Minibinder variants against ribosomal protein uS10

The target was a eukaryotic small ribosomal subunit protein uS10 domain-containing protein.

Target sequence: MAYQAVKPAKVGMEEPQEQVHKIRITLSSKNVKNLEKVCADLVRGAKDKRLRVKGPVRMPTKVLHITTRKSPCGEGTNTWDTFELRVHKRVIDLFSSPDVVKQITSITIEPGVEVEVTIADS

Starting binder sequence: GEEEEEEEEDEEGIEELKELLTFVFERIYDPKELEEVLQQIVSFIRDAFGPRLRRKFKKIIRKTVREYLRKYDDEEIREVLERFLRYVERLLQ

Here is the predicted structure of the unmutated complex.
């Protein structure tokens, strides 16, 4: 009748000792492909660690659009040059300790993707 | 110490900013229009990027503007560019 020993010293199984914060990861990049890859990798890493994940949420794209004339002397009043730059943003919320999030974000870095981590403890 | 090399290699946004400044400086000849466009660019940089990239962009803006100051003889354009440099220093800290 020794099978009842399952209960004893497993007091730490509940592990409520880890402080869980709402951690917001803001990602931005002009390269959508790299941005999507980082987002996917972050979500995957978080799920591998069994974290609660919300996102990725798509934020409004920041757009710079500039139109100029090609030449004041060229009489090209109907000739315009344009320049456009877009910066895409995504937000992922993780519910975890900051140490775990730092581990996840350090693994998933890609060139051209800016990652900002904010701790929103409520 | 090797931040300068990392900044030049790392940043696709840096290449885009340099192309944008070249586009603007080689195409806009009216001083008022130039100043308006340059202010749009700085506002965009502040809104779109964090402090680390803003510092890198500030360095690129200085370098590019200095290059064009050597090319322009127009006093009004030169004044716009010099005001722009001071503006960038304050806004992109």
């Amino acid at each position: 009748m020794a099978y009842q020993a399952v209960k004893p010293a497993k007091v730490g199984m509940e592990e409520p000792q880890e402080q869980v914060h709402k951690i917001r990861i803001t990602l931005s990049s002009k390269n959508v492909k790299n941005l999507e890859k980082v987002c996917a990798d972050l979500v995957r890493g978080a799920k591998d660690k069994r974290l609660r994940v919300k996102g990725p949420v798509r934020m409004p794209t920041k757009v710079l659009h500039i139109t100029t004339r090609k030449s004041p002397c060229g009489e090209g009043t109907n000739t315009w040059d344009t320049f456009e730059l877009r910066v895409h943003k995504r937000v992922i919320d993780l519910f975890s300790s900051p140490d775990v999030v730092k581990q996840i974000t350090s693994i998933t870095i890609e060139p051209g993707v800016e990652v900002e981590v904010t701790i929103a403890d409520s | 110490g090797e931040e300068e090399e990392e900044e030049e290699e790392d940043e696709e946004g840096i290449e885009e900013l340099k192309e944008l400044l070249t586009f603007v400086f080689e195409r806009i000849y009216d001083p008022k229009e130039l100043e308006e466009v340059l202010q749009q660019i700085v506002s965009f940089i502040r809104d779109a990027f964090g402090p680390r990239l803003r510092r890198k962009f500030k360095k690129i803006i200085r370098k590019t503007v200095r290059e064009y100051l050597r090319k322009y003889d127009d006093e009004e354009i030169r004044e716009v560019l010099e005001r722009f440099l001071r503006y960038v220093e304050r806004l992109l800290q």

Nothing was tested at the bench, and all structures and effects on binding are model predictions.

The first variant, G13Q, left computed binding about where it was. The starting binder had no reliable placement on the target, and in the variant the new helix 1 glutamine only grazed target Lys30 and Gly112. The starting design remained the parent sequence.

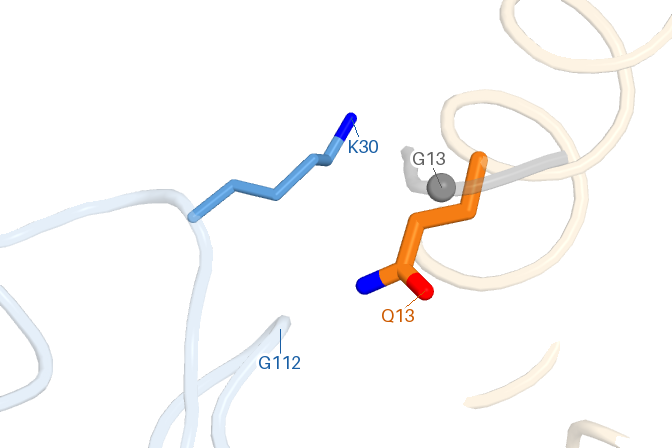
G13Q near target Lys30 and Gly112, with the old side chain gray, the new one orange and target residues blue. Here and below, any dashes link polar atoms that lie close in one sampled model; the text follows the consensus of the predictions, so the two can differ.

With E12G, computed binding went up, and this variant became the parent sequence. The binder now settled into a defined position, with Gly12 of helix 1 just reaching target Lys30 and Gly112. Glycine offers almost nothing to pack with, so the gain may have come from removing an awkward glutamate from a very acidic stretch of the binder.

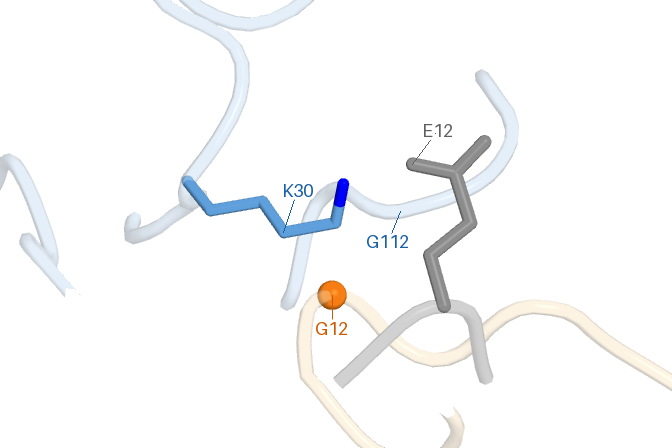
E12G near target Lys30 and Gly112, with the old binder laid onto the new pose.

D10S + I41L scored below the parent sequence and was dropped. Binder Asp10 had formed a backbone-to-backbone hydrogen bond with target Gly112, and Ile41 in helix 2 had packed against target Ile66. The variant could not be placed reliably. Serine retains the backbone groups and leucine is still hydrophobic, so the contacts offered no obvious cause.

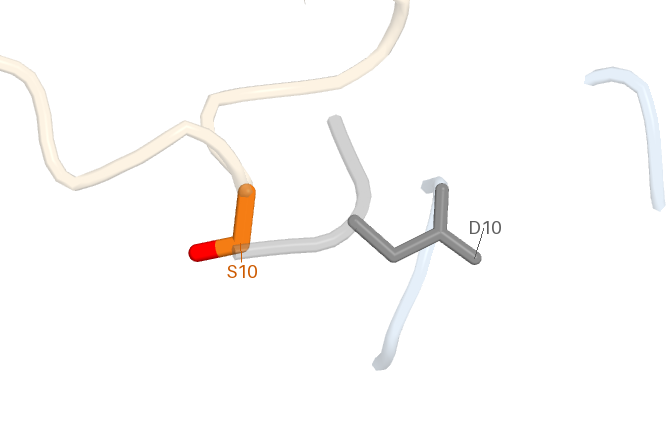
D10S, with no target residue close enough to be drawn.

F44V was predicted to impair binding severely and was not kept. Phe44, in binder helix 2, had lain across target strand residues Lys62, Val63, Leu64, Leu85 and Val87. With valine, no dependable binding mode remained. A small branched side chain probably could not cover the broad, largely nonpolar patch spanned by the ring.

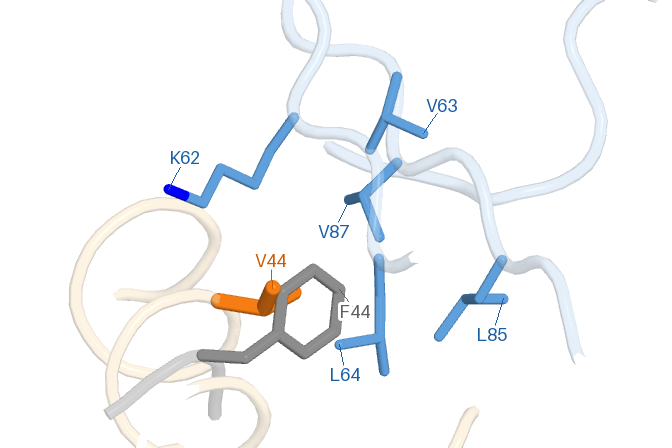
F44V with target Lys62, Val63, Leu64, Leu85 and Val87.

Computed binding fell sharply for G12Q + A48Q, which was discarded. Binder Gly12 had only skimmed the target, whereas Ala48 in helix 2 had nestled against target Lys62 and Val87. The variant's placement was uncertain. A longer, polar side chain may fit poorly at position 48, though the glutamine at position 12 could also have been responsible.

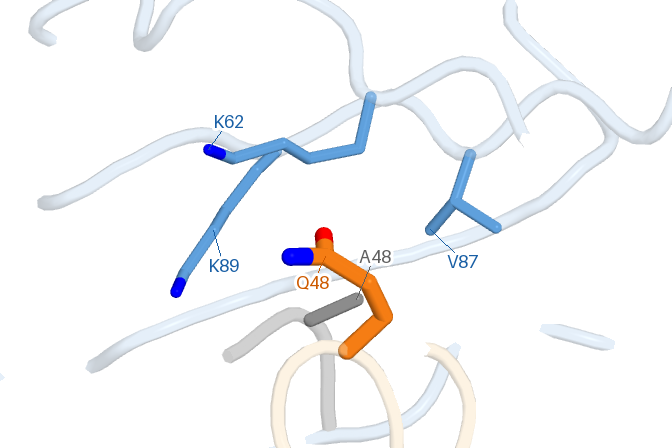
A48Q with target Lys62, Val87 and Lys89.

E16Q + A48D also scored below the parent sequence and was set aside. Glu16 in binder helix 1 had packed against target Lys30 and Leu85 and formed a salt bridge with that lysine. Neutral glutamine cannot keep the charge pairing, while aspartate at position 48 would bring a charge beside hydrophobic target Val87. Either could explain why the binder lost its defined position.

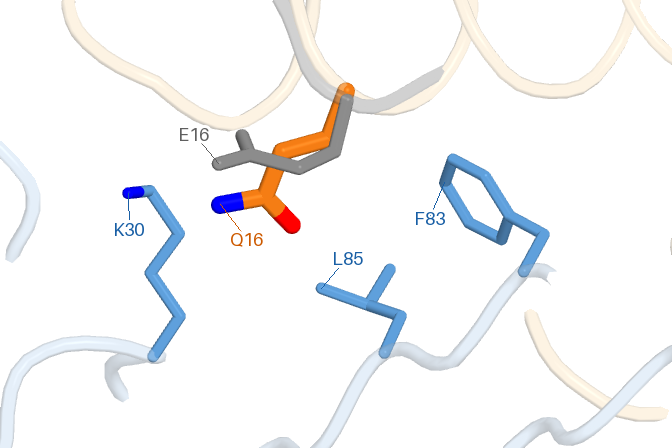
E16Q with target Lys30, Phe83 and Leu85, the variant laid onto the earlier design's pose.

For E11M + F49V, computed binding went down, and the parent sequence stayed unchanged. Binder Glu11 had made only glancing contact with target Gly112, but Phe49, in the loop after helix 2, had rested on target Val87. The variant had no trustworthy placement. Losing the ring seemed the likelier cause, although the two mutations were not separated.

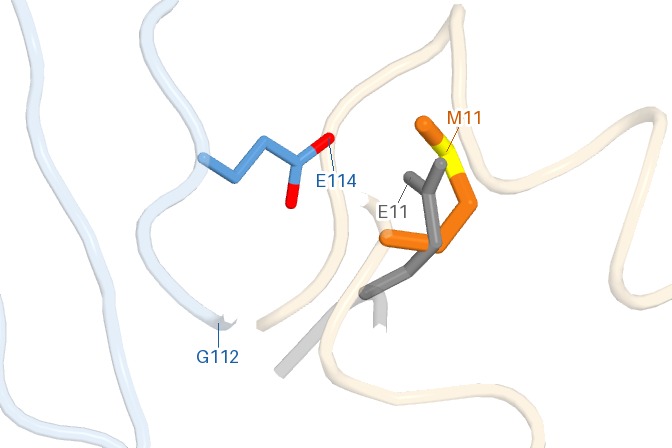
E11M near target Gly112 and Glu114.

L20Y + F44L scored far below the parent sequence and was rejected. Leu20 in binder helix 1 had packed against target Phe83, where tyrosine may have been too bulky. At position 44, leucine kept the hydrophobic character but gave up the flat ring. As with valine there, the complex was no longer well defined, consistent with a need for phenylalanine's shape.

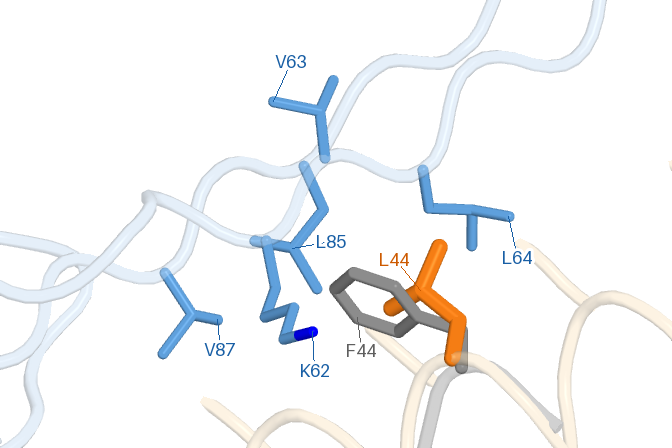
F44L with target Lys62, Val63, Leu64, Leu85 and Val87, the variant laid onto the earlier design's pose.

E9Y + G13M was predicted to improve binding and became the parent sequence. Neither new helix 1 side chain held a steady target contact, and the light touch of binder Gly13 on target Lys30 disappeared. Elsewhere, binder Glu33 gained a hydrogen bond to target Thr68, while Asp10 lost its backbone bond to target Gly112. These contacts did not explain the gain, though replacing glycine may have steadied the helix.

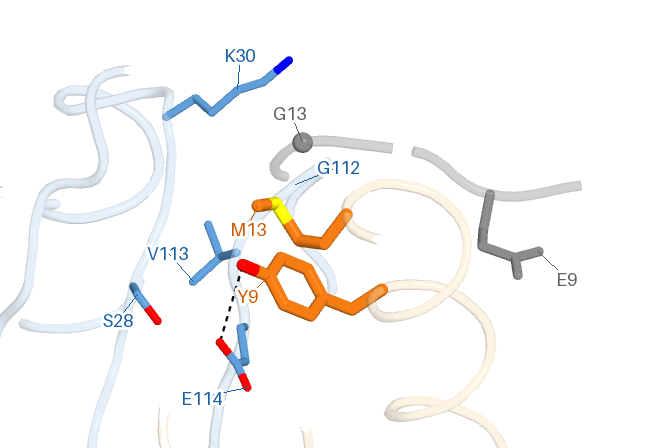
E9Y + G13M near target Ser28, Lys30, Gly112, Val113 and Glu114.

Computed binding went down with F49Y + R52Y, so neither mutation was retained. Binder Tyr49 still packed against target Val87. Arg52 in helix 3, however, had formed a salt bridge with target Glu114, which tyrosine merely brushed. Binder Asp47 and Gly50 gained hydrogen bonds involving backbone atoms to target Lys89 and Glu114, respectively, and Pro51 met target Glu116. These apparently did not offset the loss of the salt bridge and of the hydrogen bond from binder Glu33 to target Thr68.

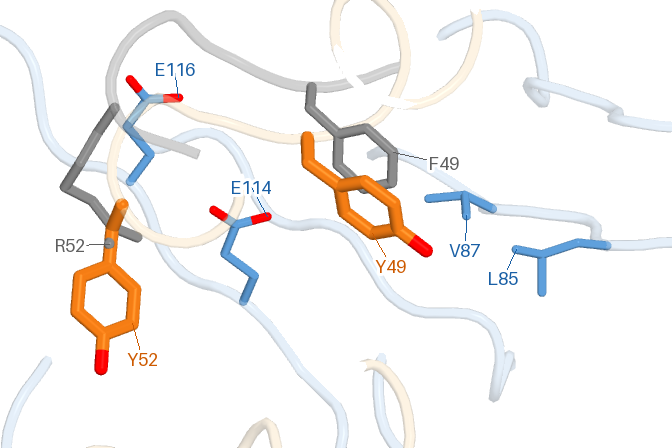
F49Y + R52Y with target Leu85, Val87, Glu114 and Glu116.

I41M + F49N was predicted to impair binding greatly and was dropped. Binder Ile41 and Phe49 had covered target Ile66 and Val87, respectively, and the variant could not be positioned with any certainty. Polar asparagine is a poor partner for valine, and flexible methionine may fit less snugly than isoleucine, but their separate effects were unknown.

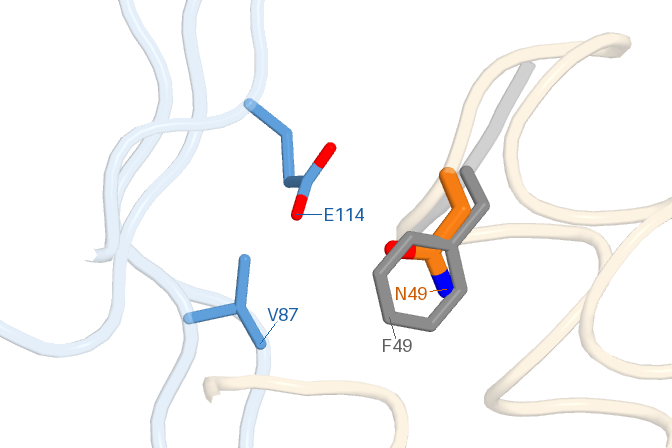
F49N near target Val87 and Glu114.

E33R + F44Y sent computed binding far down and was also discarded. The charge reversal in binder helix 2 replaced the glutamate that had hydrogen bonded to target Thr68, and tyrosine added a hydroxyl to the ring lying on the patch around target Leu64 and Leu85. No clear binding mode survived. Burying that hydroxyl may have been costly, though the arginine could have contributed.

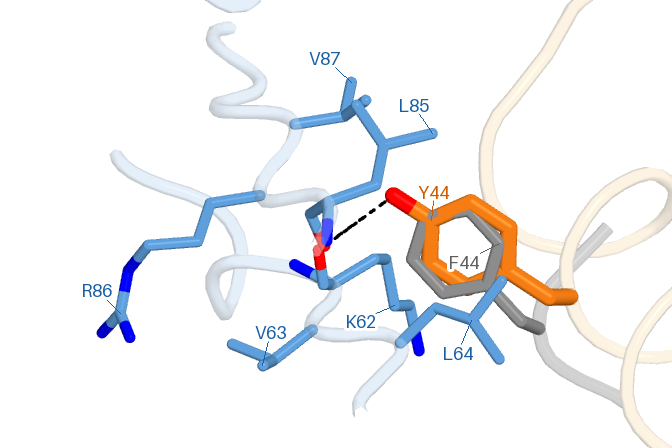
F44Y with target Lys62, Val63, Leu64, Leu85, Arg86 and Val87.

E33K + I41V scored about level with the parent sequence, which stayed in place. Binder Lys33 lost the hydrogen bond to target Thr68 and only grazed Thr67. The shorter binder Val41 touched target Leu64 and Ile66 lightly, where isoleucine had packed against Ile66. This suggested that the hydrogen bond was dispensable, and that Tyr44 had been the main problem in the previous variant.

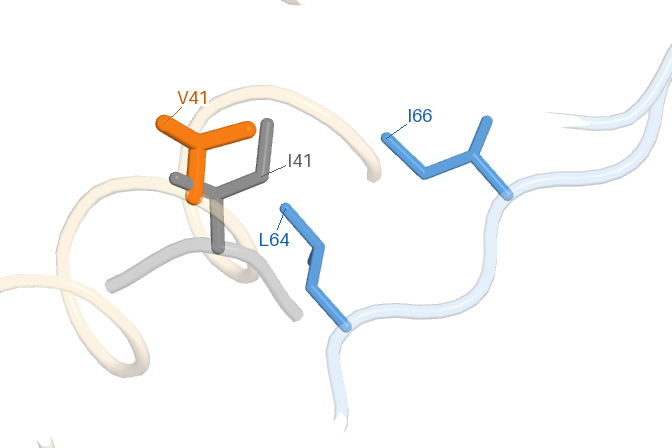
I41V with target Leu64 and Ile66.

R27K + V37M lowered computed binding and was not carried forward. Arg27 in binder helix 1 had packed against target Thr68 and Asp81, forming a salt bridge with the aspartate. Lysine kept the bridge but lost Thr68, while Met37 in helix 2 packed against target Ile66 as valine had. Arginine's broad, flat end may matter beyond its charge, although a cost from methionine could not be excluded.

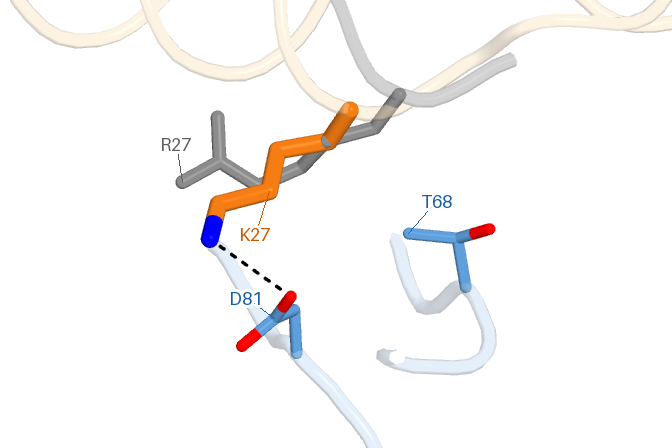
R27K with target Thr68 and Asp81.

E5A + L20A scored far above the parent sequence and replaced it. Binder Ala5 just reached target Ile109, where glutamate had made no steady contact. Binder Ala20 kept the packing against target Phe83 but gave up leucine's contact with Leu64. Elsewhere in helix 1, Glu8, Tyr9 and Met13 gained packing against target Pro111, Ser28 and Val87, respectively. In helix 2, Glu33 lost its bond to target Thr68, Phe44 its contact with Val87, and Asp47 its contact with Lys62. The smaller side chains may have let helix 1 seat better, but neither mutation could be credited alone.

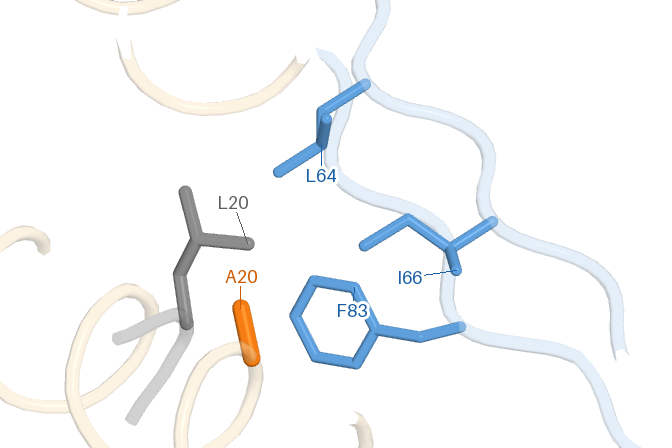
L20A with target Leu64, Ile66 and Phe83.

With E2L + G12I, computed binding went up, and both mutations were kept. Binder Glu2 had only skimmed target Thr105 and Ser106, whereas leucine packed against Thr105, Ile109 and Val115. Binder Ile12 packed against target Lys30, which glycine had scarcely reached. Binder Ala5 also settled onto target Ile109, while Tyr9 lost contact with target Gly112. Both mutations plausibly helped by putting nonpolar side chains against nonpolar surface, including the lysine's hydrocarbon stem.

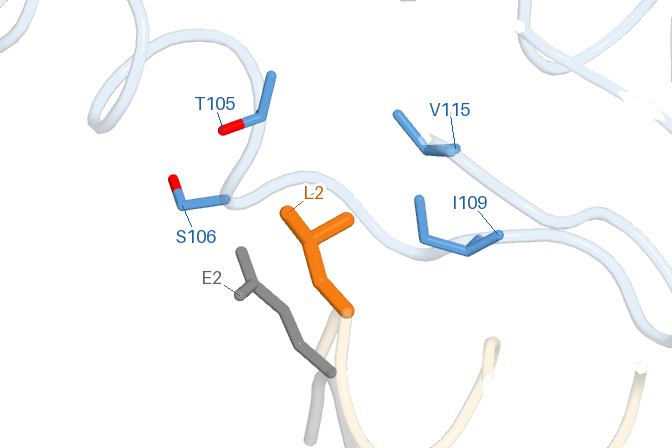
E2L with target Thr105, Ser106, Ile109 and Val115.

That variant was the best overall, with a confidently modelled interface and computed binding far above the start. It differed from the starting binder by E2L + E5A + E9Y + E12I + G13M + L20A, all in helix 1.

Final binder sequence: GLEEAEEEYDEIMIEELKEALTFVFERIYDPKELEEVLQQIVSFIRDAFGPRLRRKFKKIIRKTVREYLRKYDDEEIREVLERFLRYVERLLQ

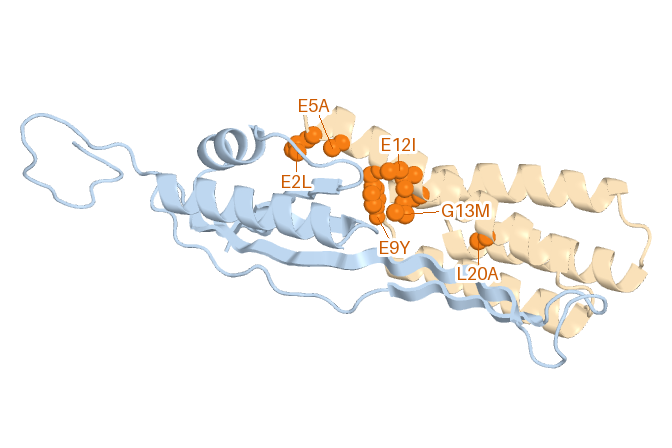
The whole final complex, with the target pale blue, the binder pale orange and side chains that differ from the start as orange spheres.

The predictions favored hydrophobic coverage of the target's strands. Binder Phe44, over target Lys62, Val63, Leu64 and Leu85, had the clearest support, since every variant replacing it scored far lower. Around it, the favored binder had a β-branched residue at 41 against target Leu64 and Ile66, Val37 on Ile66, a small Ala48 by Lys62, and Phe49 on Val87. Binder Phe23, never varied, spanned target Ile66, Thr68 and Asp81 through Phe83, with the small Ala20 also meeting Phe83.

Along helix 1, the predictions favored nonpolar side chains over glutamate at binder positions 2 and 5, facing target Ile109, and at 12, beside target Lys30. They also favored keeping the salt bridges from binder Glu16, Arg27 and Arg52 to target Lys30, Asp81 and Glu114, respectively. The changes to avoid were replacing Phe44, weakening those pairings, adding bulk at 20, and placing polar side chains at 48 or 49, though all but the first rested on variants with paired mutations.